# Designing a minibinder for ribosomal protein uS11

The target is small ribosomal subunit protein uS11 from Dictyoglomus turgidum.

Target sequence: MAKKKRTRGPKKEKRIVPVGVAHINSTFNNTIVTITDPEGNVLTWGSGGTAGFKGTKKGTPFAAQLAAEMAAKKAISEYGMKKVDVLVKGPGPGRETAIRALQAAGLEISLIKDVTPIPHNGCRPPRRRRV

Starting binder: DDDDYSKGSELVEMMIEINYLFDELTSLVEENGPDDDDDEAYDELEEELDELEELLDEIFQDDKDVKEFKKKYEKLKNKIEKFMEALR

The predicted pose of the binder on its target:
């Protein structure tokens, strides 16, 4: 059955996923933390918005802490998750606090890898130089 | 291809992409310096981004209409891209 609705899926689960991947996507305006199984299917997620923040507050390290905590606690409670590899992407200020929050919520971190694409000057207009 | 499992994975990826796009907009607005009209337009798009994120959260809790999310996503993405073009 395809769809009729779909409320199944990552929210209520009948399987145990003891090892997964935590994806931290940190921007200056928000941090989004997703926790997937090893195949990349999203099981839980959290963000500055799901933590209740709006606008500029979503980009704070505190919002990132809460986003990661929410995602991790759901992964632990609903999927029995124990360990994650962490893939971090983006330049935002919440990167480190999100990582620490995953660990503080009870996940063992096996690996941390920064997968941020490295931007090079050829891709950007350089008008901001000013003095 | 991993999206065959869950529509939620697709929507979260879209949300991640538009947050990165909004960061690019933020950089351009800051580069152009203070401007009341730019700041007002930026604030409006920031509110639309907040609303889109809330809708995604509701979809995960309540299985709300995925089509509405995708429509709002496309509209917001287009507005951000047009604003960025105007700033260059």
């Amino acid at each position: 059955m395809a769809k009729k609705k779909r409320t199944r899926g990552p929210k209520k689960e009948k399987r145990i996923v003891p090892v997964g991947v935590a994806h931290i996507n940190s921007t200056f305006n928000n941090t989004i933390v997703t926790i997937t199984d090893p195949e990349g299917n999203v099981l839980t997620w959290g963000s500055g918005g799901t933590a209740g923040f709006k606008g500029t507050k979503k980009g704070t390290p505190f919002a990132a802490q809460l986003a990661a905590e929410m995602a991790a606690k759901k992964a632990i409670s609903e999927y029995g998750m124990k360990k994650v590899d962490v893939l971090v992407k983006g330049p935002g200020p919440g990167r480190e606090t999100a990582i620490r929050a995953l660990q503080a919520a009870g996940l063992e971190i096996s690996l941390i890898k920064d997968v941020t694409p490295i931007p090079h000057n050829g891709c950007r207009p350089p008008r901001r130089r000013r003095v | 291809d991993d999206d065959d499992y869950s529509k939620g994975s697709e929507l979260v990826e879209m949300m991640i992409e538009i947050n990165y796009l909004f960061d690019e907009l933020t950089s351009l607005v800051e580069e152009n310096g203070p401007d009341d009209d730019d700041d007002e337009a930026y604030d409006e798009l920031e509110e639309e981004l907040d609303e889109l994120e809330e809708l995604l959260d509701e979809i995960f809790q309540d299985d709300k209409d995925v089509k509405e999310f995708k429509k709002k996503y496309e509209k917001l993405k287009n507005k951000i891209e047009k604003f960025m073009e105007a700033l260059r």

All structures and outcomes here are computed predictions about the interface, not measurements.

## Around the target's Trp45

Round 1. Is there any predicted binding penalty from mutating the binder's aspartate 50 to alanine and aspartate 57 to leucine?

Prediction: Yes, a penalty, so the starting design remains the parent sequence. Leu57 adds contact with the target's Trp45, but Ala50 gives up a salt bridge to target Lys58, a hydrogen bond to the Gly55 backbone and contact with Lys54. Those losses probably outweigh the gain.

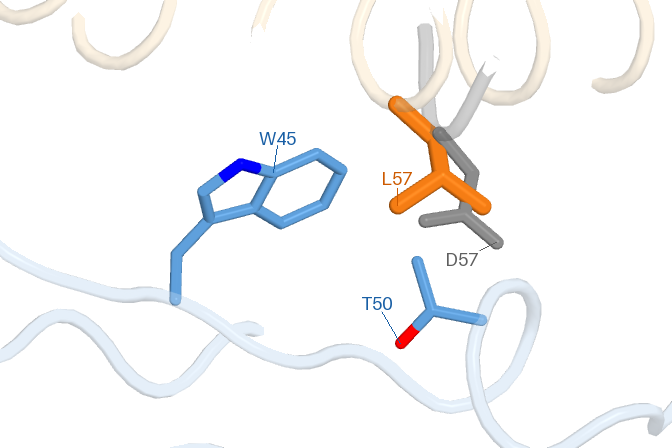
Aspartate 57 to leucine beside target Trp45 and Thr50, with the old side chain gray, the new one orange and target residues blue. Dashes in these pictures mark polar contacts in a single prediction; some don't hold up in repeat predictions, and the text doesn't count them.

Round 2. Which tag fits the variant with glycine 8 to aspartate, valine 12 to leucine and glutamate 46 to glutamine: better, worse or tie?

Prediction: Better, and it becomes the parent sequence. Leu12 trades the target's Thr34 for Val42 and Trp45, plausibly better hydrophobic partners. Asp8 only brushes target Val42, and Gln46 loses a hydrogen bond to the target's Thr56 backbone.

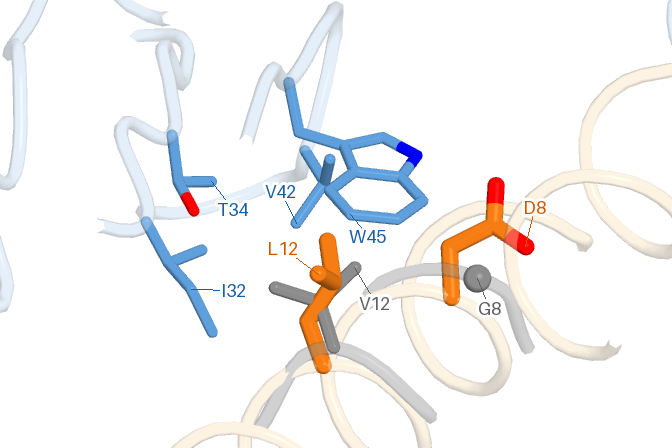
Valine 12 to leucine and glycine 8 to aspartate, with target Ile32, Thr34, Val42 and Trp45.

Round 3. With phenylalanine 22 to methionine, leucine 56 to glutamine and phenylalanine 60 to tyrosine, is predicted binding worse than for the parent sequence?

Prediction: Yes, it is worse. All three keep their partners, but the binder moves and its Tyr20 loses hydrogen bonds to the target's Asn25 and Lys89. More polar side chains at 56 and 60 may suit the target's Trp45 less well.

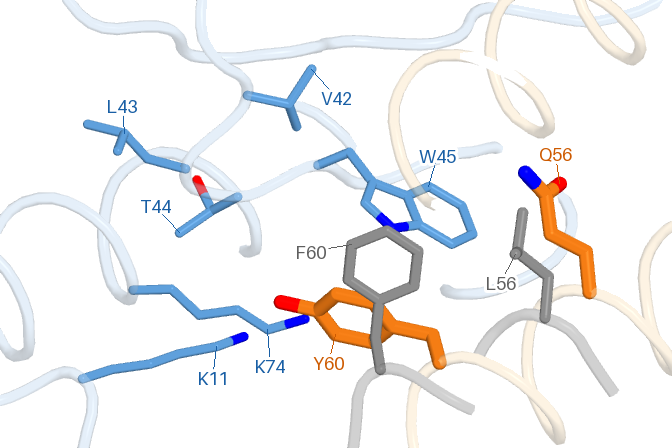
Phenylalanine 60 to tyrosine and leucine 56 to glutamine, near target Val42, Thr44 and Trp45.

Round 4. Do tyrosine 5 to aspartate, glutamate 53 to aspartate and leucine 56 to alanine push predicted affinity up or down?

Prediction: Down. The binder repositions, and Asp5 lets go of the target's Arg6 and Val42. Asp53 keeps its bonds to target Asn30, Ser47 and Lys58 but no longer reaches Gly49, so length may matter here. Ala56 still meets target Trp45.

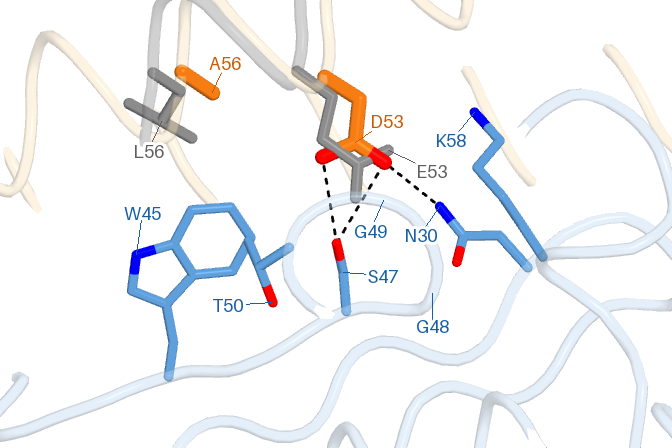
Glutamate 53 to aspartate and leucine 56 to alanine, with target Asn30, Trp45, Ser47, Gly49 and Lys58.

## Polar contacts and the interface rim

Round 5. Is predicted binding enhanced by aspartate 23 to histidine, glutamate 53 to glutamine and aspartate 57 to tyrosine?

Prediction: No, it is greatly diminished, and the binder cannot be placed reliably. In the parent sequence, Asp23 hydrogen-bonds to the target's Phe28 backbone and Asn29, while Glu53 pairs with target Lys58. Removing three acids probably hurts against this basic protein.

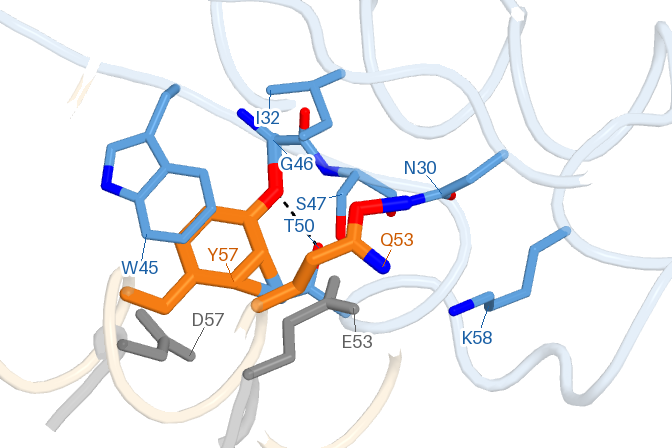
Glutamate 53 to glutamine and aspartate 57 to tyrosine, with target Trp45, Ser47, Thr50 and Lys58.

Round 6. Do aspartate 4 to asparagine, glutamate 54 to asparagine and aspartate 63 to methionine compromise predicted binding?

Prediction: Yes, severely. The old residues only graze the target's Arg6, Lys54 and Lys5, respectively. Those contacts vanish, the binder settles differently, and its Asp50 leaves target Lys54. Such light contacts hardly explain the drop, though lost long-range attraction might.

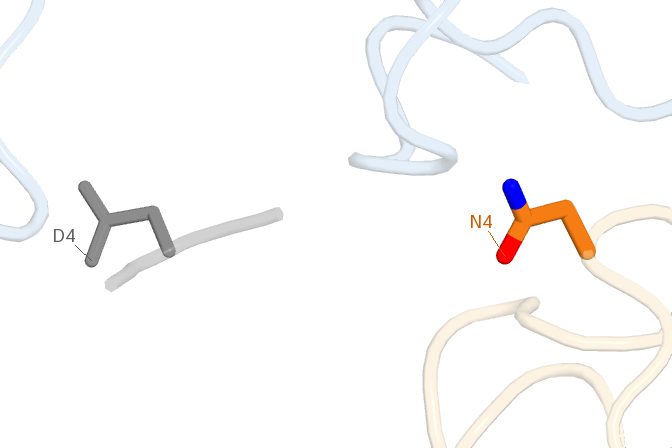
Aspartate 4 to asparagine, with the old binder laid onto the new pose and no target residue near enough to draw.

Round 7. Any predicted penalty from aspartate 23 to tryptophan and threonine 26 to glutamine?

Prediction: Yes, a large one. Trp23 lies against the target's Thr27 and Pro91, but the hydrogen bonds from 23 and 26 to the target's Phe28–Asn29 loop disappear and the binder is displaced. This loop seems to prefer small polar partners.

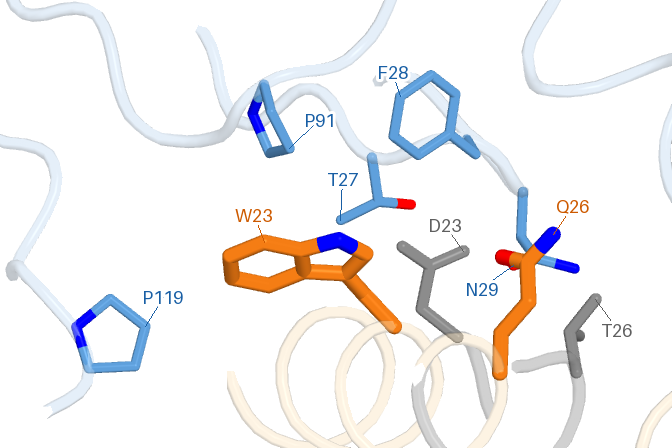
Aspartate 23 to tryptophan and threonine 26 to glutamine, with target Thr27, Phe28, Asn29 and Pro91.

## Along the binder's first two helices

Round 8. Better, worse or tie for tyrosine 5 to asparagine, methionine 15 to leucine and leucine 56 to alanine?

Prediction: Better, giving a new parent sequence. Met15 only skims the target's Ile32, whereas Leu15 rests against both Ile32 and Trp45. The binder's Phe60 also gains target Val42 and Thr44, while Asn5 retains only target Asn41. Improved hydrophobic packing is a plausible cause. Since Ala56 is tolerated here, round 4's loss more likely involves Asp53 or Asp5.

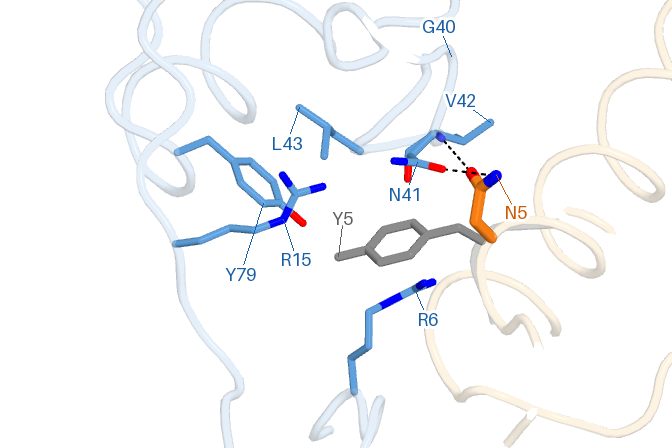
Tyrosine 5 to asparagine, near target Arg6, Asn41 and Val42.

Round 9. Is the variant with glutamate 10 to methionine, asparagine 32 to threonine and glutamine 46 to glutamate predicted to bind worse?

Prediction: No, it is about equivalent, and the parent sequence stays. Positions 10 and 32 have no lasting contact with the target. Glu46 regains the hydrogen bond to the target's Thr56 backbone without evident benefit, hinting that round 2's gain comes from position 8 or 12.

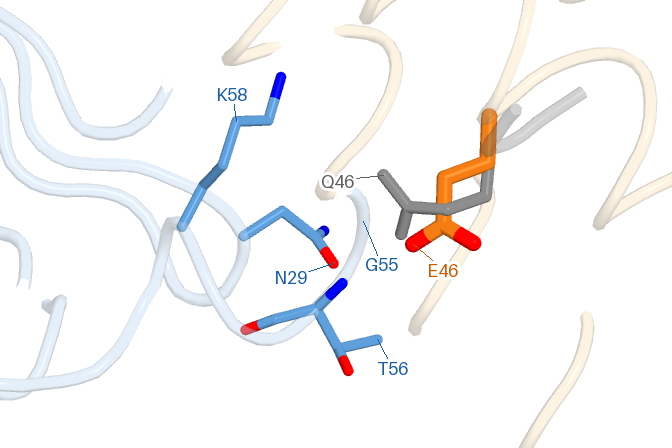
Glutamine 46 to glutamate, with target Asn29, Gly55, Thr56 and Lys58.

Round 10. Which way do glutamate 53 to tyrosine and glutamate 54 to arginine move predicted affinity?

Prediction: Sharply down, with no dependable placement of the binder. The two glutamates form salt bridges with the target's Lys58 and Lys54 in the parent sequence. Tyrosine cannot replace that charge, and arginine probably repels the lysines.

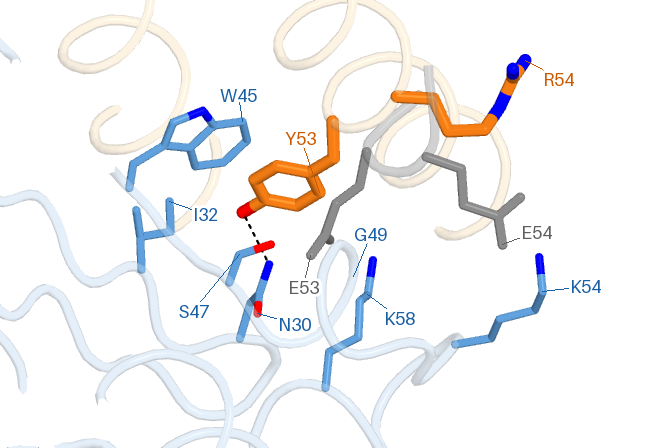
Glutamate 53 to tyrosine and glutamate 54 to arginine, with target Asn30, Ser47, Lys54 and Lys58.

Round 11. Do asparagine 19 to aspartate and phenylalanine 22 to methionine enhance predicted binding?

Prediction: No, it is essentially unaltered, and neither mutation is kept. The target's Asn29 swaps hydrogen-bond partners, from the binder's Asp23 and Thr26 to Asp19 and Gln46, which may be an even trade. Met22 still touches that asparagine, and its tolerance here points to position 56 or 60 in round 3.

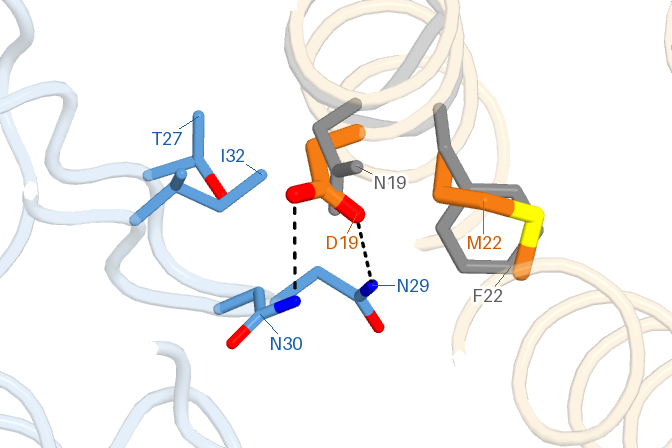
Asparagine 19 to aspartate and phenylalanine 22 to methionine, with target Asn29, Asn30 and Ile32.

Round 12. Do lysine 7 to arginine, tyrosine 20 to phenylalanine and lysine 64 to leucine compromise predicted binding?

Prediction: No, the variant roughly matches the parent sequence, which stays. Phe20 loses the hydrogen bonds to the target's Asn25 and Lys89 backbone but still lies across Asn25, Thr27 and Lys89, suggesting that the ring matters more than the hydroxyl. Arg7 just brushes target Arg8, and Leu64 stays clear of the target.

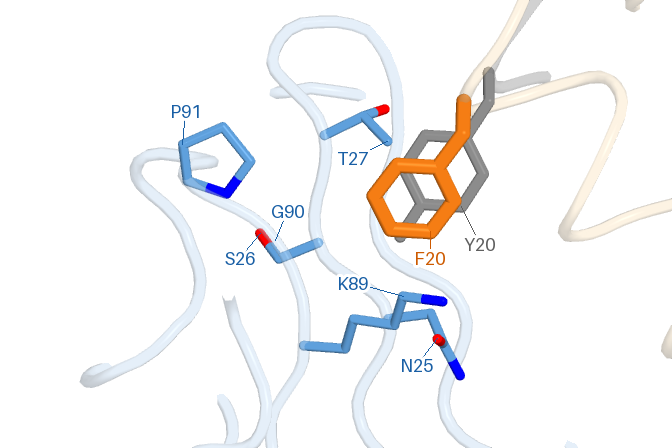
Tyrosine 20 to phenylalanine, with target Asn25, Thr27, Lys89 and Gly90.

## The target's loops and basic side chains

Round 13. Is there a predicted penalty for asparagine 5 to tyrosine, phenylalanine 22 to serine and aspartate 50 to asparagine?

Prediction: Yes, a heavy one. Asn50 offers the target's Lys58 only a hydrogen bond in place of a salt bridge, and loses target Lys54 and Gly55. Ser22 exchanges packing against target Asn29 for a hydrogen bond, and Tyr5 keeps target Asn41. The lost charge is a likely contributor, echoing round 1.

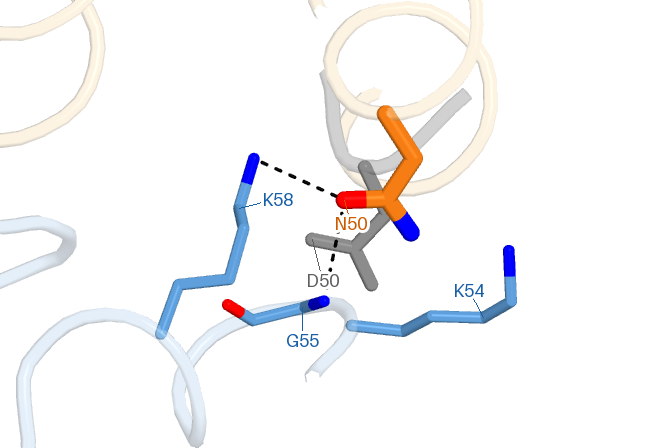
Aspartate 50 to asparagine, with target Lys54, Gly55 and Lys58.

Round 14. How would you tag tyrosine 20 to isoleucine, tyrosine 42 to arginine and aspartate 50 to proline: better, worse or tie?

Prediction: Worse, by a wide margin. Ile20 lacks the ring and only grazes the target's Thr27, while Arg42 loses the hydrogen bond to target Asn29. Pro50 gives up the salt bridge to target Lys58 and may distort its helix. Any of these could contribute.

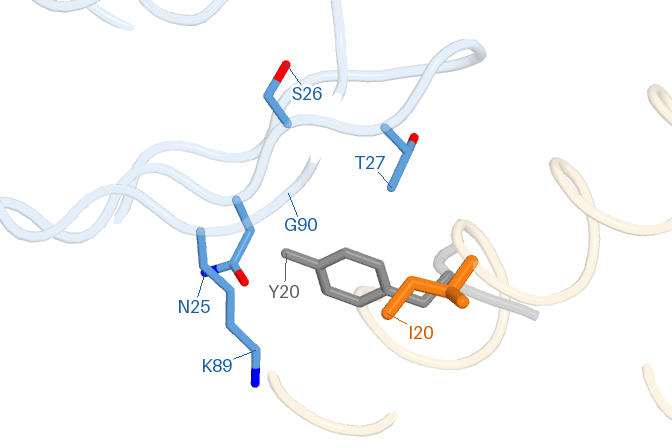
Tyrosine 20 to isoleucine, with target Asn25, Thr27, Lys89 and Gly90.

Round 15. With aspartate 8 to valine, tyrosine 42 to arginine and phenylalanine 60 to arginine, is predicted binding worse?

Prediction: Yes, it is worse. Val8 sits against the target's Val42, but Arg60 leaves target Val42 and Thr44. Although it hydrogen-bonds to the target's Trp45 backbone, it brings positive charge near Lys74, probably unfavorably. Hydrogen bonds from binder positions 19, 23, 26 and 42 to the target's Asn29 and Asn30 also disappear.

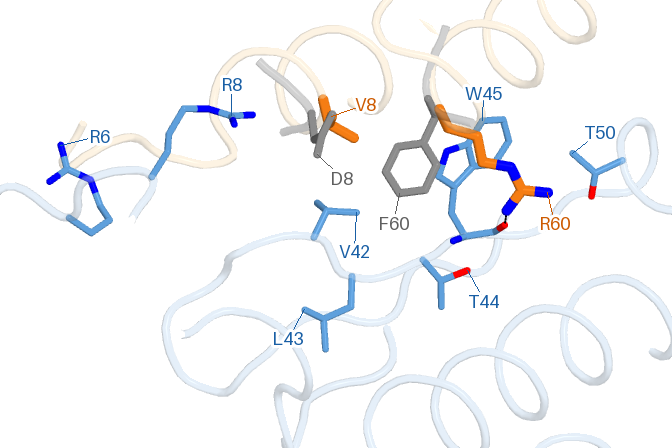
Phenylalanine 60 to arginine and aspartate 8 to valine, with target Val42, Thr44 and Trp45.

Round 16. Would you expect aspartate 4 to arginine and arginine 88 to glutamine to push affinity up or down?

Prediction: Up, and both are carried forward. Asp4 has no stable partner, whereas the longer Arg4 hydrogen-bonds to the target's Pro10 backbone and lies along Lys11. Position 88 is out of contact either way, so Arg4 is the likelier cause, though the mutations are not tested separately.

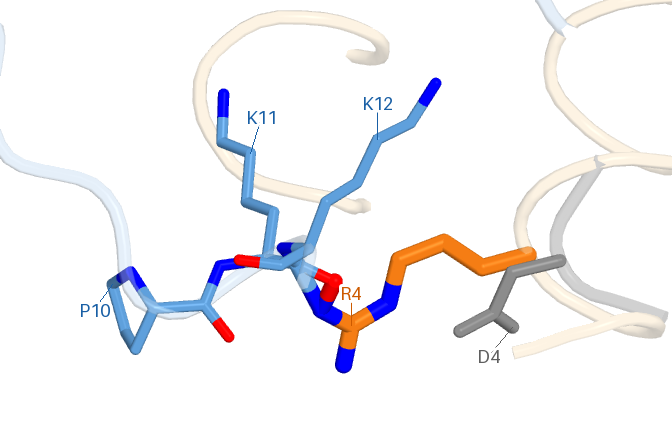
Aspartate 4 to arginine beside target Pro10, Lys11 and Lys12, with the old binder laid onto the new pose.

## The whole interface

The best design combines the mutations of rounds 2, 8 and 16. It is predicted to bind far better than the starting design, with a confidently modelled interface in which its Asp8 also forms a salt bridge with the target's Lys12.

Final binder: DDDRNSKDSELLEMLIEINYLFDELTSLVEENGPDDDDDEAYDELQEELDELEELADEIFQDDKDVKEFKKKYEKLKNKIEKFMEALQ

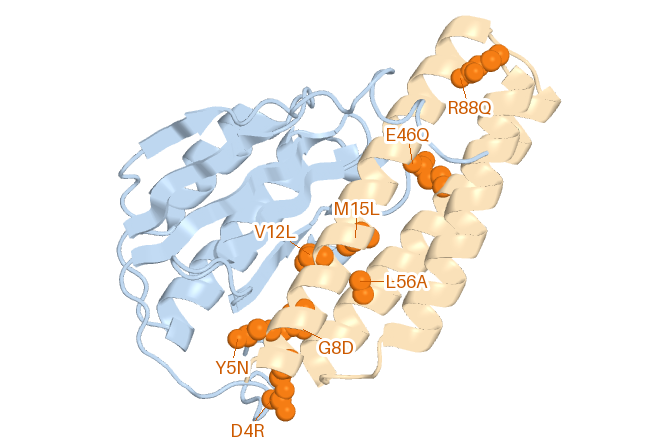
The final complex, with the target pale blue, the binder pale orange and side chains that differ from the start as orange spheres.

The predictions favor acids facing the target's Lys54 and Lys58: aspartate at binder position 50 and glutamate at 53 and 54. They favor hydrophobic side chains over the target's Ile32, Val42 and Trp45, namely Leu12, Leu15, Ile16 and Phe60, with alanine sufficient at 56. Binder position 20 appears to need an aromatic ring, while Asn19, Asp23, Thr26 and Tyr42 supply hydrogen bonds to the target's Phe28–Asn30 stretch. At the rim, the binder's Arg4 suits the target's Pro10 backbone.

Because the mutations come in groups, these assignments are inferences. On that basis, the predictions argue against neutralizing the binder's acids at 50, 53 and 54, placing bulky side chains at 23, or putting arginine at 42, 54 or 60.